Researcher: The target is ADP-ribosyl-(dinitrogen reductase) hydrolase from Massilia: MITAAEIEQCFMNREGGLCVDTRAHHLTDPLTNWFVAKTDQNRVLKIMFVPVKDGVELKSAYEATVEICRIYNKYAKP

The starting antibody Fv, numbered sequentially along each chain, is: VH: QVQLVQSGAEVKKPGSSVKVSCKASGGTSSNDVTSWVRQAPGQGLEWMGGIHPKYGLTNYAQKFQGRVTITADESTSTAYMELSSLRSEDTAVYYCARYDDRTYDDGMDVWGQGTTVTVSS VL: QSVLTQPPSVSEAPRQRVTISCSGSSSNIGGNEVNWYQQLPGKAPKLLIYYDDERASGVSDRFSGSKSGTSASLAISGLQSEDEADYYCAAFDDSRSSWVFGGGTQLTVL

Backbone model:
Amino acid sequence: MITAAEIEQCFMNREGGLCVDTRAHHLTDPLTNWFVAKTDQNRVLKIMFVPVKDGVELKSAYEATVEICRIYNKYAKP
Amino acid sequence: QVQLVQSGAEVKKPGSSVKVSCKASGGTSSNDVTSWVRQAPGQGLEWMGGIHPKYGLTNYAQKFQGRVTITADESTSTAYMELSSLRSEDTAVYYCARYDDRTYDDGMDVWGQGTTVTVSS
Amino acid sequence: QSVLTQPPSVSEAPRQRVTISCSGSSSNIGGNEVNWYQQLPGKAPKLLIYYDDERASGVSDRFSGSKSGTSASLAISGLQSEDEADYYCAAFDDSRSSWVFGGGTQLTVL
């Protein structure tokens, strides 16, 4: 189970850029962004969100895999 | 140019373990995922698992969960795959492969030469 | 049995065109990009195609990939004897959390 505190920690601890989900069946307006970050306890999470007027709308959070981390590090943009 | 050099061939008895090494040279990164893929004689390719050194994460194919351990030593640019409780059907060529994070290519684009492991009594 | 289905062998004359099919499901090809690998006899595999249809660096434009629904295809035009190899499709499978390969297709240039 992933807590709201853990999600907040990932936003605070993010060191890399953002990926944009541009797959045809996943398109949103504005587009879904995602990143990989660690919680304060070194749990590695993928966080997906949509930017909104006064912040972000969380779409999902789940544990990162090797493949998720590989894609993130290759494609994330500042 | 990144090159991967694997350890030499091994002959093993059933029930034992094998540990294959995969040393990278020519510019490496802690972001370089290493995968392990095996190929039994006359058969196709089978993904076993992979490791992301920066995050300290490993993932294994369900078939090998509990028998395979993949590790990396960043100081020597070497990844390892250990397969335990060997059976005759584990006889195969074992490859390491990397995703080179510095190219536009997106796939396992650097491969080791393969390590033959023979399991026989 | 491989998760992705390929014909075991195909053959065609020099300078002609051949296609190699790869059939999967919604959990792999239907939702994820397809890679193709060439394996020459006695050699390690080599990446040919990624993202369904992008050629890897140094790969001839005689090789092309395509995808439709849960199936993918590799086409090789202008066949040369050097193209004799085994060819594998691959995709990440979401339900298995694993890369999956086709069973391989042996190409013979007659």

Modeller: Every structure and effect on binding here is a computed prediction, not a measurement.

Researcher: What happens with heavy asparagine 31 to serine plus heavy asparagine 59 to leucine?

Modeller: The pair is predicted to be strongly deleterious. Heavy Asn31 in CDR-H1 rests on target Asn73, while heavy Asn59 in CDR-H2 lies against target Thr65 and Val66, hydrogen bonding to the latter's backbone. The variant has no reliable placement. Leucine's side chain cannot make that bond, though either mutation could be responsible.

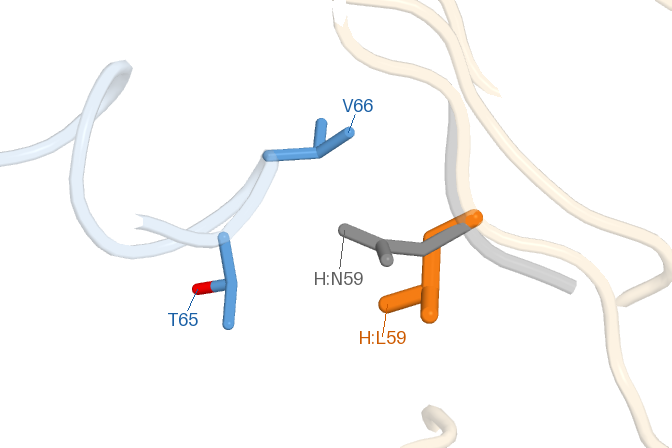
Heavy asparagine 59 to leucine, with the old side chain gray, the new one orange, and target Thr65 and Val66 blue. In every panel, a dashed line is a polar contact in that particular model; a bond that most other predictions lack is treated as absent in the text.

Researcher: And heavy glycine 50 to valine?

Modeller: That is predicted to diminish binding sharply. Heavy Gly50 in CDR-H2 only grazes target Val66, yet with valine the docking becomes uncertain. There may be no room for a branched side chain.

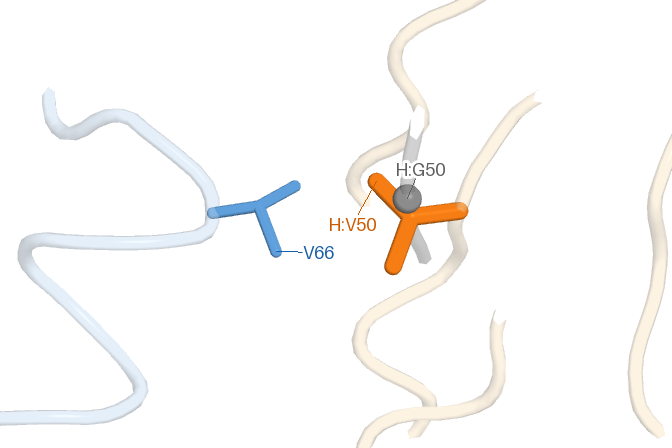
Heavy glycine 50 to valine, beside target Val66.

Researcher: How about heavy histidine 52 to arginine with heavy threonine 103 to serine?

Modeller: Predicted binding falls steeply. Heavy His52 in CDR-H2 sits against target Val66 and Cys69, and heavy Thr103 in CDR-H3 has a backbone hydrogen bond with target Lys74. No dependable complex emerges afterward. Long, charged arginine may suit that nonpolar patch poorly, but its effect isn't isolated.

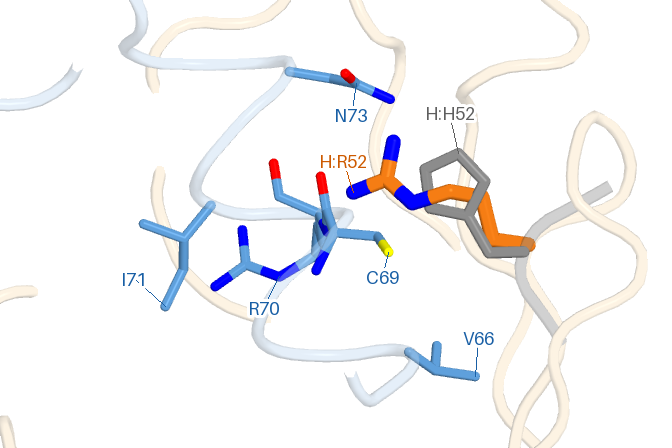
Heavy histidine 52 to arginine, overlaid on the earlier pose near target Val66, Cys69 and Arg70.

Researcher: What of heavy tyrosine 99 to valine and heavy aspartate 106 to tyrosine?

Modeller: Together they are predicted to be highly deleterious. Both original CDR-H3 residues engage target Arg70, heavy Tyr99 by packing and heavy Asp106 through a salt bridge. The aspartate also hydrogen bonds to target Tyr75. Removing both the ring and the charge from those positions plausibly explains the unsettled docking.

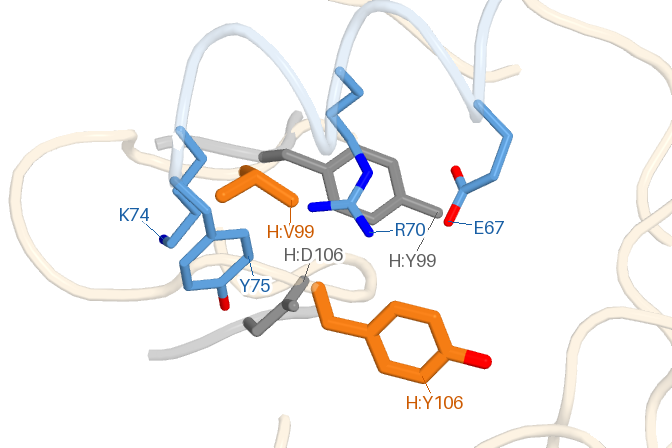
Heavy tyrosine 99 to valine and aspartate 106 to tyrosine, overlaid on the earlier pose near target Arg70 and Tyr75.

Researcher: And heavy tyrosine 99 to arginine, with light tyrosine 51 to threonine?

Modeller: This trial is predicted to diminish binding greatly, leaving no trustworthy pose. A positive charge replaces the ring beside target Arg70 and might repel it. Threonine may also be too short to keep the hydrogen bond from light Tyr51, in CDR-L2, to target Tyr75.

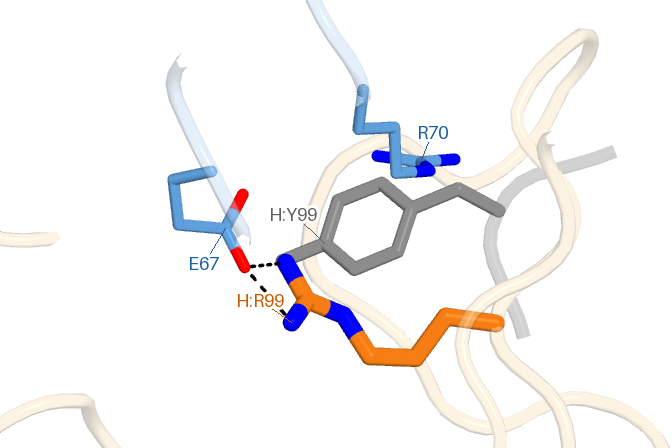
Heavy tyrosine 99 to arginine, near target Glu67 and Arg70.

Researcher: What comes of heavy leucine 57 to phenylalanine plus heavy asparagine 59 to histidine?

Modeller: They are predicted to be very deleterious. Heavy Leu57 in CDR-H2 nestles against target Val44 and Thr65, near where heavy Asn59 bonds to the target backbone. Two rings may crowd this stretch, although the variant's contacts are too uncertain to tell.

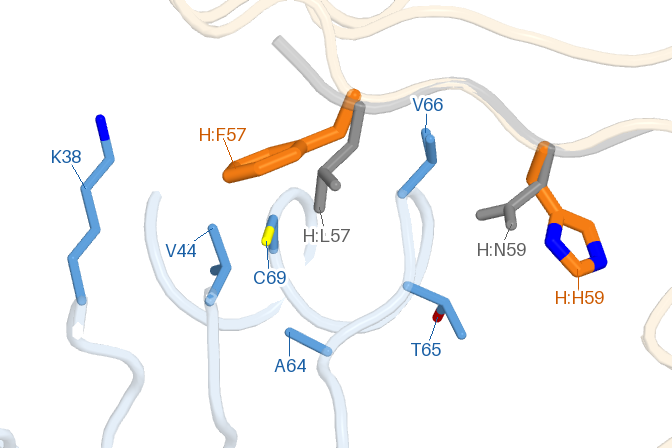
Heavy leucine 57 to phenylalanine and asparagine 59 to histidine, overlaid on the earlier pose near target Val44, Thr65 and Val66.

Researcher: How do heavy tyrosine 104 to asparagine and heavy aspartate 106 to glutamate fare?

Modeller: They are predicted to be neutral, so the start remains the working design. Heavy position 104 just brushes target Lys74 either way. Heavy Glu106 keeps the contacts with target Arg70 and Tyr75 and adds a salt bridge to Lys74. However, hydrogen bonds from heavy Asp105 to target Lys74 and light Tyr51 to target Tyr75 disappear, and heavy Leu57 trades target Val44 for Val66. Gains and losses may cancel.

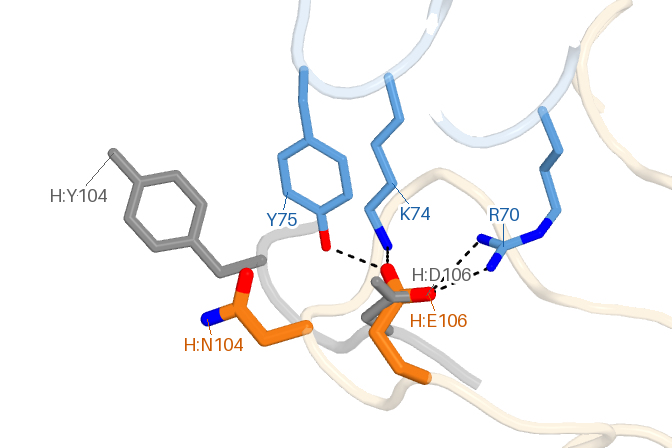
Heavy tyrosine 104 to asparagine and aspartate 106 to glutamate, with target Arg70, Lys74 and Tyr75.

Researcher: And heavy aspartate 106 to leucine alone?

Modeller: It is predicted to be severely deleterious, with no convincing complex. Leucine's side chain can neither pair with target Arg70 nor hydrogen bond to Tyr75. Since glutamate is tolerated, the negative charge probably matters more than exact length.

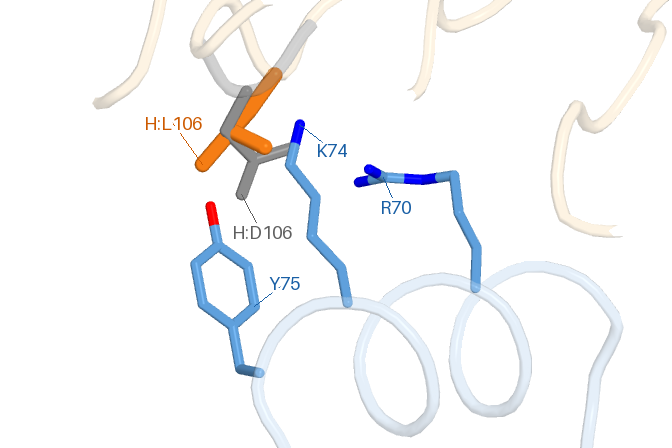
Heavy aspartate 106 to leucine, with target Arg70, Lys74 and Tyr75.

Researcher: What about heavy leucine 57 to threonine with heavy asparagine 59 to proline?

Modeller: Modelled binding drops far below the working design's, and the placement becomes unreliable. Threonine offers target Val44 less nonpolar surface, while proline lacks the amide that bonds to target Val66 and may distort CDR-H2. Either could contribute.

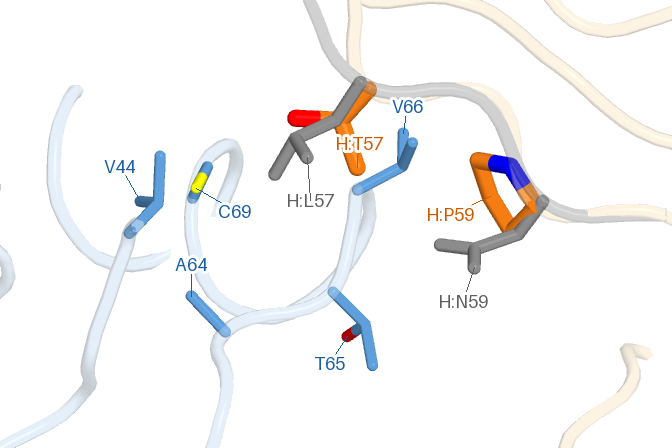
Heavy leucine 57 to threonine and asparagine 59 to proline, overlaid on the earlier pose near target Val44, Thr65 and Val66.

Researcher: And heavy tyrosine 55 to isoleucine plus heavy aspartate 101 to glycine?

Modeller: These are predicted to diminish binding. Heavy Tyr55 in CDR-H2 covers target Val36, Val44, Cys69 and Asn73, hydrogen bonding to the last. Isoleucine keeps Val44 and Cys69 and gains a backbone hydrogen bond with target Lys38, but loses the rest. Reduced coverage may be the cost, though in CDR-H3 heavy Asp101's faint contacts with target Asn73 and Lys74 also vanish.

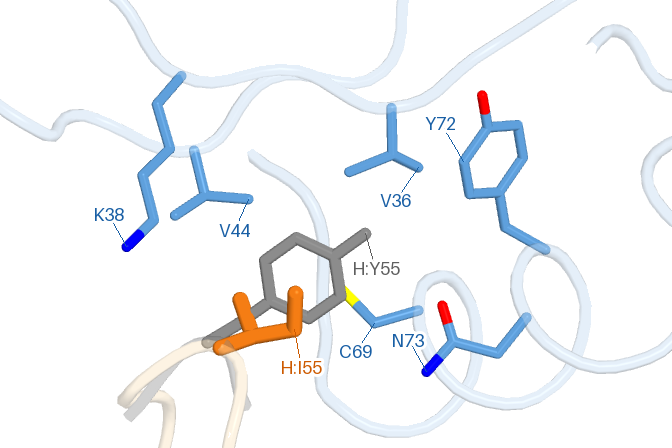
Heavy tyrosine 55 to isoleucine, among target Val36, Lys38, Val44, Cys69 and Asn73.

Researcher: What of heavy asparagine 59 to phenylalanine with heavy aspartate 106 to asparagine?

Modeller: They are predicted to be strongly deleterious, with no settled docking. Phenylalanine cannot supply the hydrogen bond to target Val66, and asparagine lacks the charge for target Arg70, so two polar anchors are probably lost together.

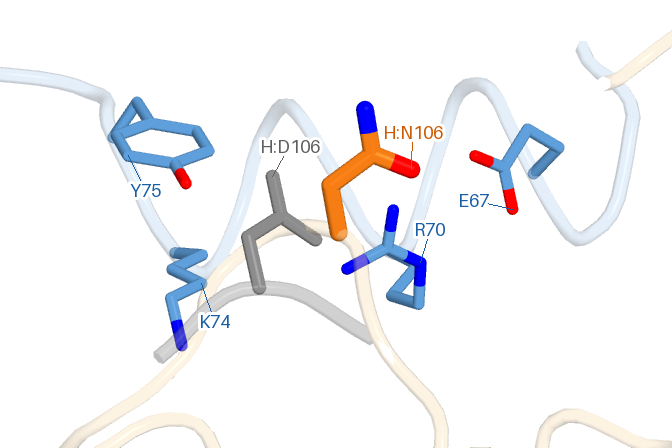
Heavy aspartate 106 to asparagine, overlaid on the earlier pose near target Arg70, Lys74 and Tyr75.

Researcher: What happens with heavy tyrosine 99 to phenylalanine and light tyrosine 51 to valine?

Modeller: The pair is predicted to boost binding, and both enter the working design. Heavy Phe99 still lies against target Arg70, suggesting the ring suffices without its hydroxyl. Light Val51 gives up the hydrogen bond to target Tyr75, so that bond appears dispensable, and heavy Tyr55 stops packing against target Asn73. These contacts don't explain the gain.

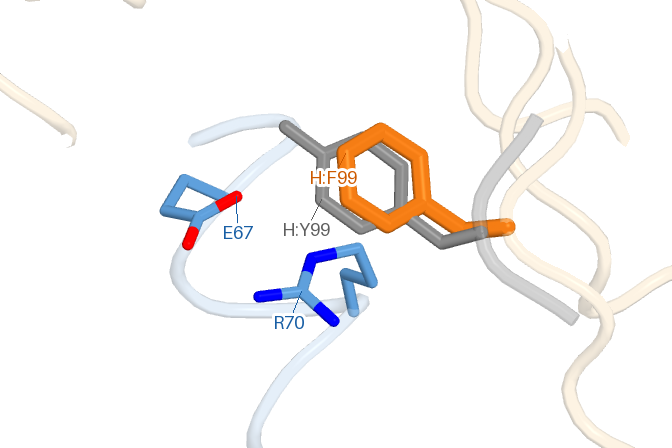
Heavy tyrosine 99 to phenylalanine, near target Glu67 and Arg70.

Researcher: How about heavy histidine 52 to glutamine with heavy aspartate 101 to tryptophan?

Modeller: Predicted binding is greatly diminished. In the working design, heavy His52 touches target Val66 and Cys69 and hydrogen bonds to Asn73, which heavy Asp101 also contacts. The variant cannot be placed reliably, perhaps from losing the histidine ring or adding tryptophan's bulk.

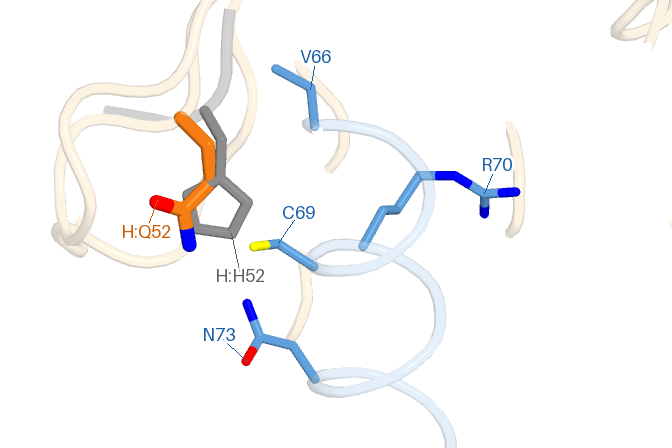
Heavy histidine 52 to glutamine, with target Val66, Cys69 and Asn73.

Researcher: And heavy lysine 54 to proline?

Modeller: It is predicted to be highly deleterious. Heavy Lys54 only skims target Lys38, so the uncertain docking more likely reflects proline constraining CDR-H2 than a lost contact.

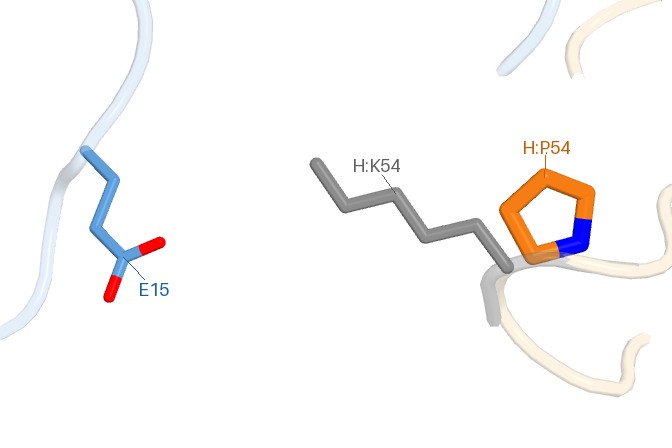
Heavy lysine 54 to proline, with target Glu15.

Researcher: What about heavy valine 33 to tryptophan?

Modeller: That is predicted to diminish binding drastically. Heavy Val33 in CDR-H1 fits against target Val66 and Arg70. Tryptophan yields no credible pose, probably because it overfills the space.

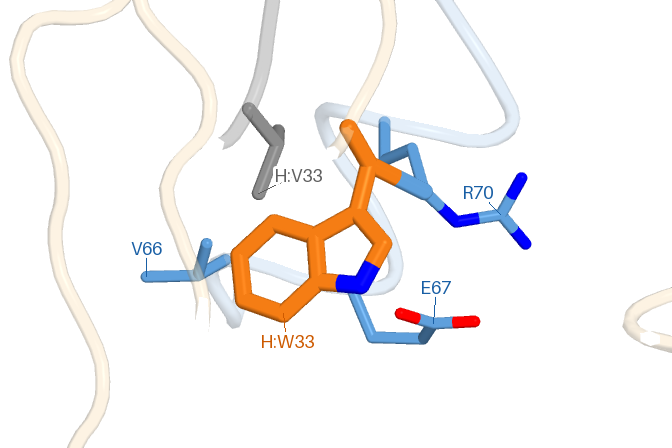
Heavy valine 33 to tryptophan, near target Val66, Glu67 and Arg70.

Researcher: And heavy tyrosine 55 to tryptophan?

Modeller: This mutation is predicted to be beneficial and joins the working design. Tryptophan retains target Val36, Val44 and Cys69 and also reaches Ala37, Lys38 and Tyr72. It hydrogen bonds to target Asn73, while heavy His52 loses its own bond there. The broader ring seems to fill the patch between the target's strands and helix better.

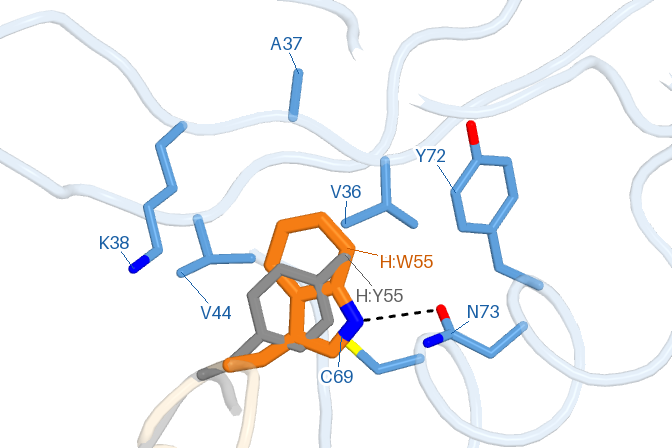
Heavy tyrosine 55 to tryptophan, among target Val36, Val44, Cys69, Tyr72 and Asn73.

Researcher: How does heavy isoleucine 51 to proline fare?

Modeller: Expected binding falls sharply. Heavy Ile51 hardly meets target Val66, yet proline leaves the complex ill defined, possibly by disturbing the backbone that supports CDR-H2.

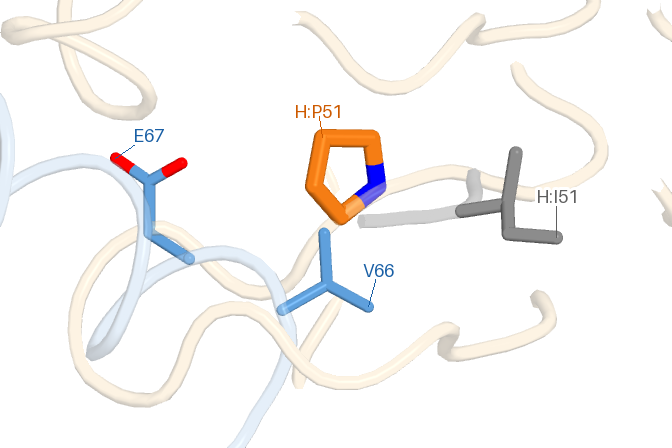
Heavy isoleucine 51 to proline, overlaid on the earlier pose near target Val66 and Glu67.

Researcher: And heavy lysine 54 to glycine with heavy aspartate 105 to glutamate?

Modeller: They are predicted to boost binding, and both are kept. Glycine drops the lysine's glancing contacts with target Lys38 and Asn73, while heavy Glu105 in CDR-H3 preserves the backbone hydrogen bond with target Lys74. The contacts offer no clear explanation. Glycine might ease the turn or remove charge repulsion, but neither mutation is tested alone.

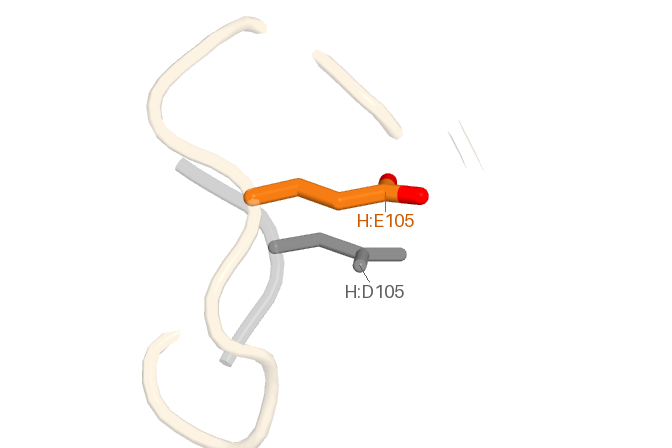
Heavy aspartate 105 to glutamate, with no target residue close enough to draw.

Researcher: Which design is best overall?

Modeller: It combines heavy Gly54, Trp55, Phe99 and Glu105 with light Val51, and is predicted to bind far better than the start, with a confidently modelled interface: VH: QVQLVQSGAEVKKPGSSVKVSCKASGGTSSNDVTSWVRQAPGQGLEWMGGIHPGWGLTNYAQKFQGRVTITADESTSTAYMELSSLRSEDTAVYYCARFDDRTYEDGMDVWGQGTTVTVSS VL: QSVLTQPPSVSEAPRQRVTISCSGSSSNIGGNEVNWYQQLPGKAPKLLIYVDDERASGVSDRFSGSKSGTSASLAISGLQSEDEADYYCAAFDDSRSSWVFGGGTQLTVL

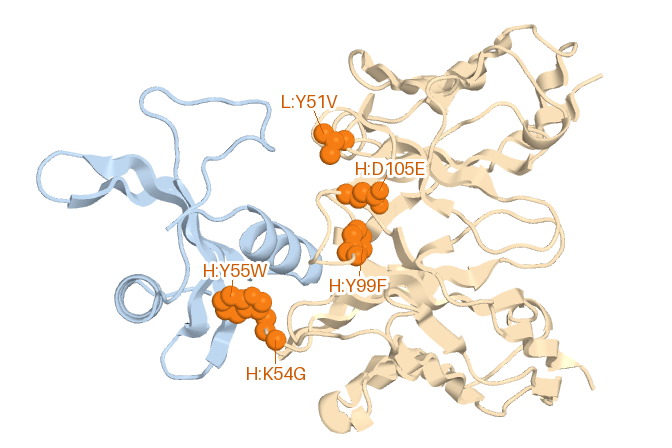
The final complex, with the target pale blue, the binder pale orange and the mutated side chains as orange spheres.

Researcher: What does this target want from a binder?

Modeller: The predictions favor a broad aromatic at heavy 55, over target Val36, Val44 and Cys69, and an aromatic at heavy 99 plus an acid at heavy 106 around target Arg70. They favor keeping compact heavy Val33 and His52 against target Val66, nonpolar heavy Leu57 by target Val44, and heavy Asn59 for its bond to the target backbone. Heavy 103 and 105 hold target Lys74 through backbone bonds, and light Phe92 and Trp99, never varied, meet target Glu67. The predictions argue against added bulk at heavy 33 or 50, new prolines in CDR-H2, and losing the charge at heavy 106.